# Side-chain replacements in a nanobody against a YlxR domain-containing protein

The target was a bacterial YlxR domain-containing protein.

Target sequence: MKVKKIPLRMCTGCMEMKPKKELIRVVRSQDGEVSMDLTGKKSGRGAYICKDIECLEKAFKTKRLSRNLDAVIDEEIYNRLREEIINE

Starting nanobody, numbered sequentially: EVQLVESGGGVVQPGGSLRLSCAASGFSFDYNESSWVRQAPGKGPEWVSSIYRKDGYIMYADSVKGRFTISRDNSKNTLYLQMNSLRPEDTALYYCAKDNGGGGELDRSSQGTLVTVSS

This is the structural model for those sequences.
């Protein structure tokens, strides 16, 4: 018997498993650019974060976001991602 | 083609132990985060544990900390879950998943292995 797939992902900030639709995907492209993946279709190394500033901050300060993306996340990138979450 | 095969499940009394294995082909646990996920009958999937690719950083769900140990053997491309002090609440279908980056895709792509804990 096949189990119906449920697209669940884990938030890099709080480390809880949640439906993909409740999370924001952040991607490092092949060119090394880090950006928010609003369509879920961007190629590259990805990480997921709750739609919550506190989860982004935790993922940044604990270095889990950098680890998951295999990328340096400086303050400019962090601030850009923070603005994306605020503006939804 | 990625294939994942779980084994090691069975019926065990509370307080018992089991060691689950997940053999992979078509991808390397060394280059991908890997996770154990479980699904009890009639419930949604619950993340259990993950091991990160390069540095081997390990995370556990609070419900299993201190009782379960995730590990991997890169030479055999196999992921393990040692489960000690098992409880009836641990009864579930367990499966491993390729994690496409920090909790990426934890979708079930294999049959899994059933663990039943009952007296």
């Amino acid at each position: 018997m096949k189990v119906k797939k449920i697209p669940l992902r884990m938030c890099t900030g709080c480390m809880e498993m949640k439906p993909k639709k409740e999370l924001i995907r952040v991607v490092r492209s092949q060119d090394g650019e880090v950006s928010m993946d609003l369509t879920g279709k961007k190629s590259g190394r990805g990480a997921y974060i709750c739609k919550d500033i506190e989860c982004l901050e935790k993922a940044f300060k604990t270095k889990r976001l950098s680890r998951n993306l295999d990328a340096v996340i400086d303050e400019e990138i962090y601030n850009r991602l923070r603005e994306e979450i605020i503006n939804e | 083609e990625v294939q994942l095969v779980e084994s090691g499940g069975g019926v065990v009394q509370p307080g018992g132990s089991l060691r689950l294995s997940c053999a992979a082909s078509g991808f390397s646990f060394d280059y991908n985060e890997s996770s154990w996920v479980r699904q009890a009958p009639g419930k949604g999937p619950e993340w259990v544990s993950s091991i990160y690719r390069k540095d081997g950083y390990i995370m556990y769900a609070d419900s299993v900390k201190g009782r379960f140990t995730i590990s991997r053997d890169n030479s055999k491309n196999t992921l393990y879950l040692q489960m000690n002090s098992l409880r009836p609440e641990d009864t579930a279908l367990y499966y491993c998943a390729k994690d496409n980056g920090g909790g990426g895709e934890l979708d079930r792509s294999s049959q899994g292995t059933l663990v039943t804990v009952s007296s």

All structures and binding outcomes here were predicted by computer, not measured.

## 1. R108H

Binder R108 lay against target V3. With histidine in its place, the calculation showed no preference, and the starting design remained the incumbent. H108 still touched target V3 in a shifted pose, suggesting that this contact did not require arginine.

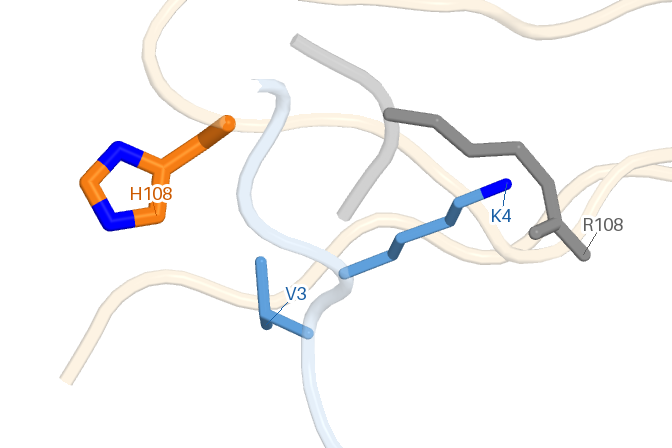
R108H beside target V3 and K4, with the old binder overlaid on the new pose (old side chain gray, new orange, target residues blue). Throughout, dashed lines are the polar contacts of just the one model drawn; the text counts only contacts that most of the models share.

## 2. G101P

Binder G101 only grazed target R45, G46 and A47. Proline left predicted affinity essentially unchanged and was not kept. It reached target M10, but the pose moved and binder G103 lost its backbone hydrogen bond to that residue, perhaps an even trade.

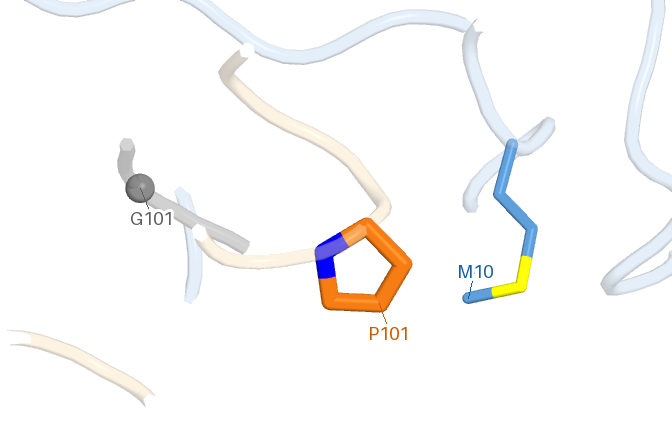
G101P beside target M10, with the old binder overlaid on the new pose.

## 3. D107Y

Binder D107 rested against target K5 and formed a salt bridge with target R9. Tyrosine was favored by the calculation, and this candidate became the incumbent.

Y107 lay against target K4 and K5. The pose shifted, giving up some contacts while binder L4 met target V3 and binder L106 made a backbone hydrogen bond with target I6. An aromatic ring can cover the hydrocarbon stems of lysines, which may have seated the binder better along the target's N-terminal loop.

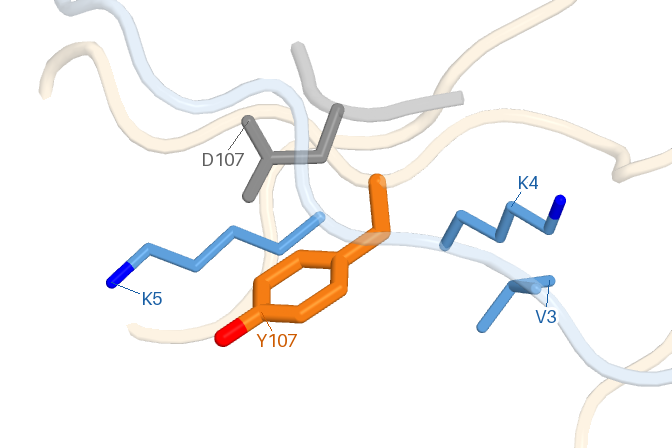
D107Y beside target V3, K4 and K5, with the old binder overlaid on the new pose.

## 4. Y52Q

Binder Y52 touched R67 and N68 on a target helix, hydrogen-bonding to the latter. Glutamine was neither favored nor disfavored, so the incumbent stayed. Q52 preserved the hydrogen bond, which may have mattered more than the ring's packing.

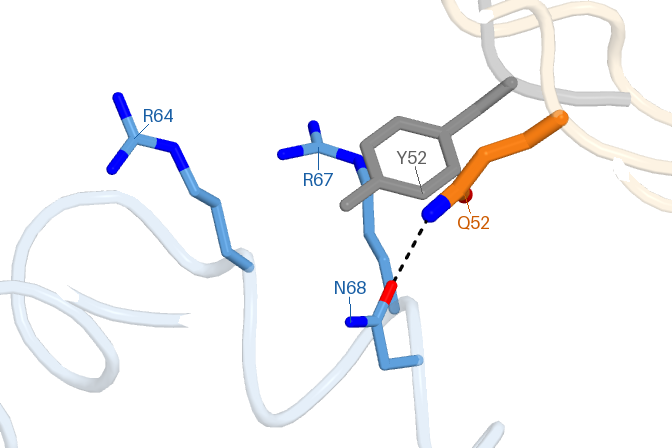
Y52Q with target R64, R67 and N68.

## 5. R53T

Binder R53 sat near target R45, another positive charge. Threonine was expected to reduce affinity and was dropped. T53 found no lasting partner, and the altered pose lost contacts with target I6, M15 and M17. Those losses probably outweighed any relief from repulsion.

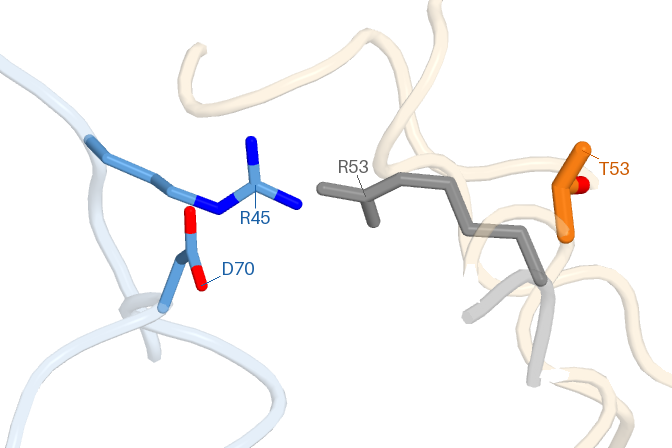
R53T with target R45 and D70.

## 6. E105W

Binder E105 touched target K5 and formed a salt bridge with R9 on a target strand. The calculation disfavored tryptophan. W105 still touched target R9 but could not pair with its charge, and binder Y107 and S110 lost contact with target K4. Bulk was apparently a poor substitute for an acid on this basic surface.

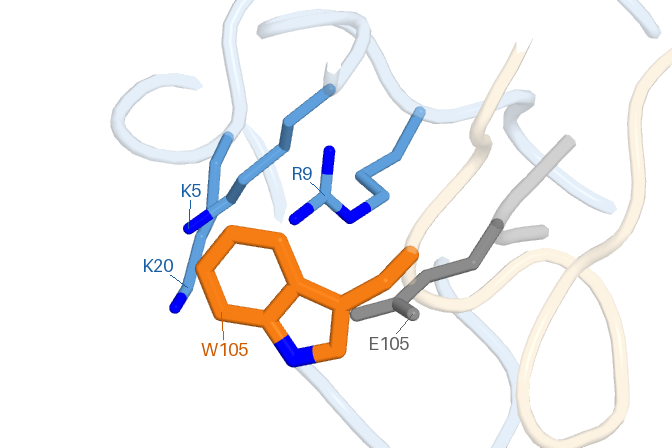
E105W with target K5, R9 and K20.

## 7. D55A and G102L

Binder D55 formed a salt bridge with target R67, while binder G102 lightly brushed target R45 and G46. The pair was strongly disfavored by the calculation, and no reliable complex emerged. Loss of the salt bridge was a plausible cause, although the two effects could not be separated.

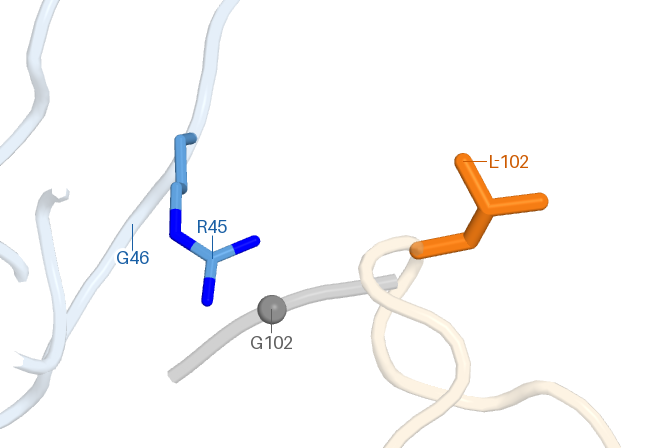
G102L near target R45 and G46, with the variant placed on the earlier pose.

## 8. K54Y

Binder K54 made a salt bridge with D70 in a target loop. Tyrosine left expected affinity about level and was not adopted. Y54 had no consistent partner, while binder E1 gained contact with target K2. Either the bridge contributed little or the distant gain offset its loss.

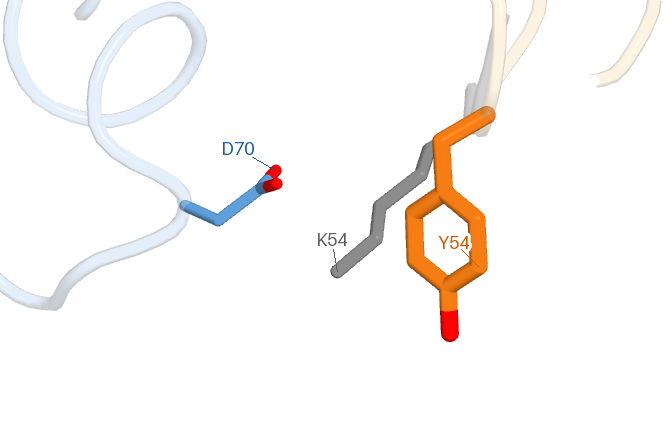
K54Y with target D70.

## 9. D55V and G104F

Binder D55 paired with target R67, and binder G104 made only glancing contact with target R9. Together, the replacements were expected to reduce affinity sharply. The binder could not be placed with confidence. The missing charge, crowding by phenylalanine, or both might have been responsible.

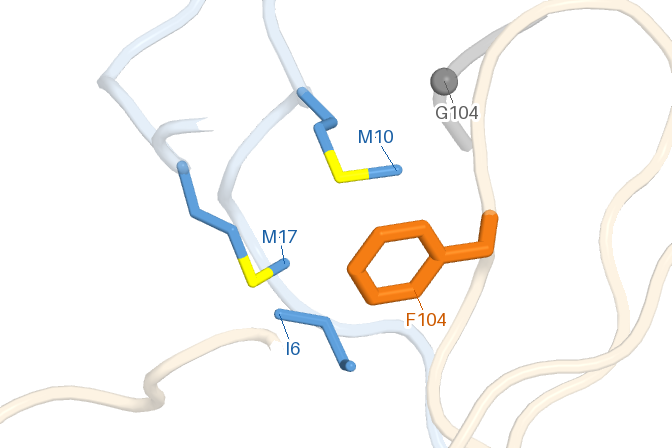
G104F near target I6, M10 and M17, with the variant placed on the earlier pose.

## 10. Y57Q

Binder Y57 leaned against target R67. Glutamine was disfavored by the calculation. Q57 kept that contact and added a hydrogen bond, while binder R108 lost its packing against target K4. A broad ring may have suited the arginine better than a flexible amide did.

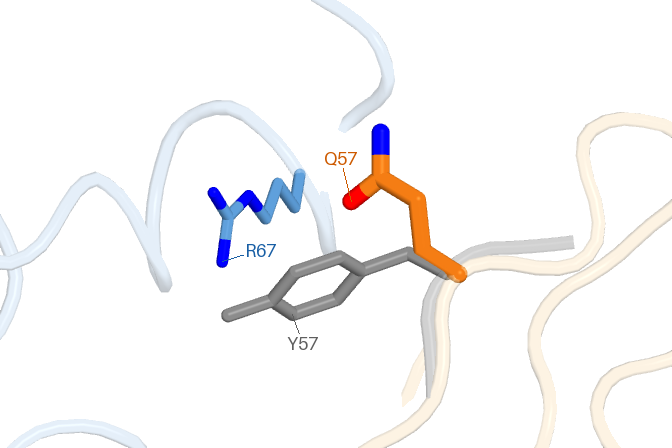
Y57Q beside target R67, with the old binder overlaid on the new pose.

## 11. Y57Q and L106V

Binder Y57 touched target R67, and binder L106 held target I6 through packing and a backbone hydrogen bond. The calculation heavily disfavored this candidate, leaving its pose uncertain. Since Y57Q alone had cost less, L106V probably added to the damage, perhaps because the shorter valine fitted poorly against the target loop.

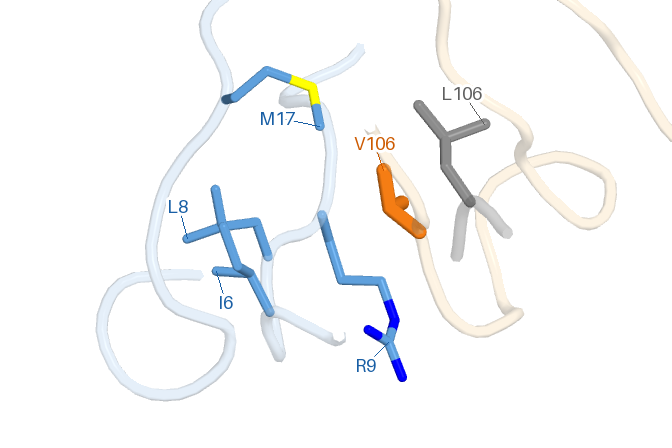
L106V with target I6, L8, R9 and M17.

## 12. K54R and G102E

Binder K54 paired with target D70, while binder G102 scarcely reached target R45 and G46. The combination was expected to enhance affinity, and both replacements joined D107Y in the incumbent.

R54 kept the salt bridge and added packing against target D70. E102 formed a salt bridge with target R25 and hydrogen bonds to target Y48 and the backbone of target G46. Glutamate appeared to complement a polar site on the target's strands that glycine had left empty, but neither replacement was tested alone.

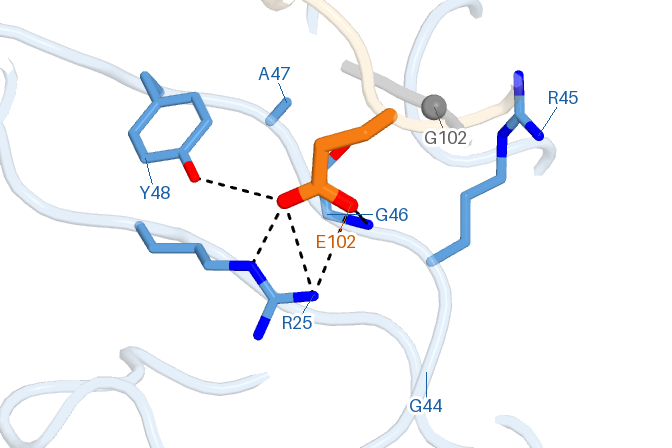
G102E with target R25, R45, G46 and Y48.

## 13. D55W

Binder D55 still formed its salt bridge with target R67. Tryptophan was expected to reduce affinity greatly and gave no dependable pose. This single replacement showed that the position was sensitive in itself. Alanine and valine had also appeared in strongly disfavored candidates, so lost charge was a simpler shared explanation than size.

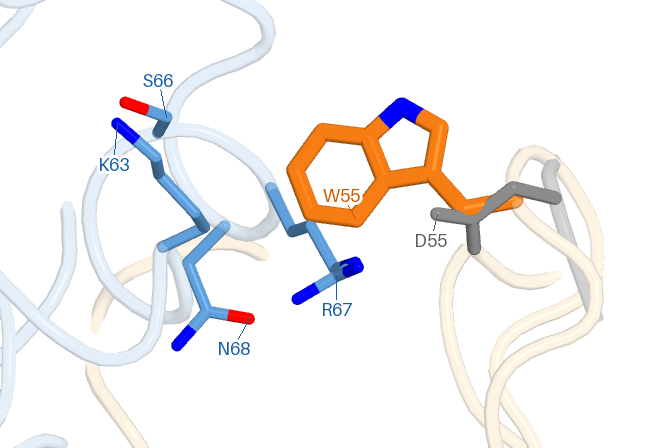
D55W near target K63, S66, R67 and N68, with the variant placed on the earlier pose.

## 14. Y52D and Y107Q

Binder Y52 touched target R67, and binder Y107 covered target V3, K4 and K5. The calculation disfavored the pair by a wide margin.

D52 gained a salt bridge with target R67, but Q107 had no stable contact, and in the shifted pose binder V2 and L4 left target V3. A looser hold on the target's N-terminal loop was a likely reason, though Y52D could have contributed.

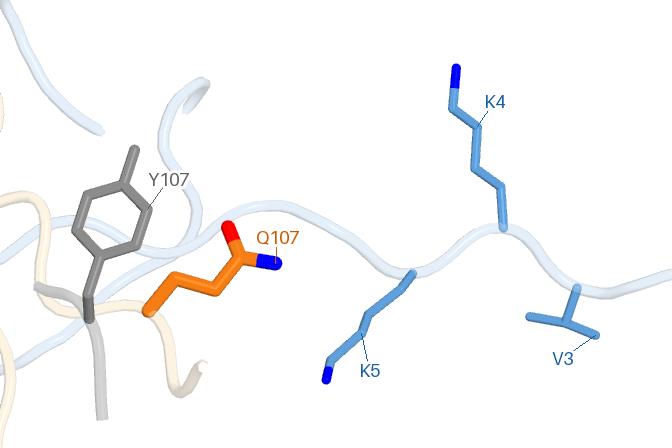
Y107Q with target V3, K4 and K5.

## 15. E33Q

In the incumbent, binder E33 only skimmed target M10 and N68. Glutamine was favored by the calculation and carried forward.

Q33 itself made only faint contacts, but binder D30 gained a salt bridge and binder N32 a hydrogen bond, both to target R45. Binder R53 lost both its proximity to that arginine and a salt bridge with target D70. The benefit seemed indirect: removing an unpaired charge may have let nearby residues rearrange.

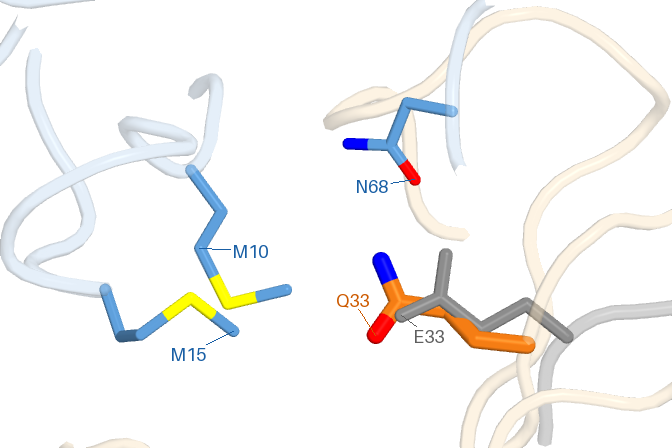
E33Q with target M10, M15 and N68.

## 16. D55Y and G104W

Binder D55 lay against target R67 in a salt bridge, and binder G104 shared a backbone hydrogen bond with target M10. The replacements were expected to reduce affinity steeply, and the incumbent stayed. No trustworthy pose was obtained. Losing the acid could have sufficed, although tryptophan might also have obstructed the close backbone approach.

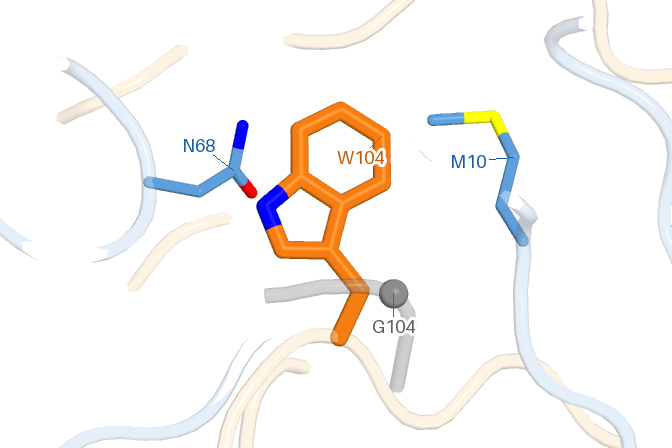
G104W with target M10 and N68.

## What the predictions favored

The best design, candidate 15, carried E33Q, K54R, G102E and D107Y. It was strongly favored over the start, with a confidently predicted interface.

Final sequence: EVQLVESGGGVVQPGGSLRLSCAASGFSFDYNQSSWVRQAPGKGPEWVSSIYRRDGYIMYADSVKGRFTISRDNSKNTLYLQMNSLRPEDTALYYCAKDNGEGGELYRSSQGTLVTVSS

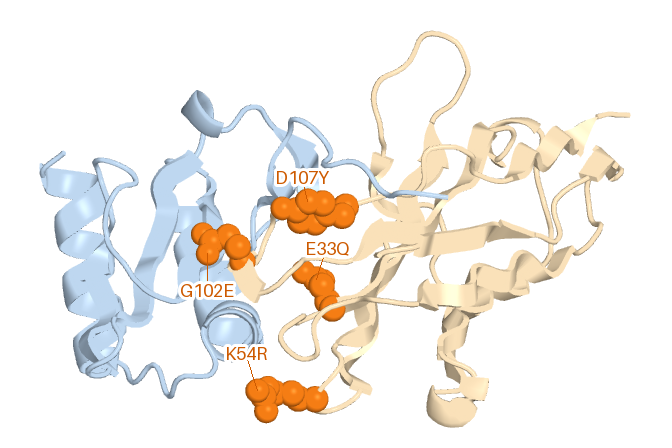
The final complex, with the target pale blue, the binder pale orange and side chains that differ from the start as orange spheres.

The predictions favored acids placed directly against target arginines: binder D55 at R67, E105 at R9 and E102 at R25, the last introduced together with R54. At binder position 33, where the acid no longer had a partner, neutral glutamine was preferred.

They also favored tyrosine at binder 57, against target R67, and at binder 107, which lay with L106 along the target's N-terminal loop. Binder P45, W47 and M59 supplied nonpolar contacts with target methionines. Binder G103 and G104 bonded to target strands through their backbones, although the need for glycine was never tested in isolation.

Binder positions 52, 54, 101 and 108 each tolerated a single replacement. The calculations argued against removing the acids at binder 55 or 105, exchanging R53 for threonine or Y57 for glutamine and, less certainly, shortening L106 or adding bulk at 104.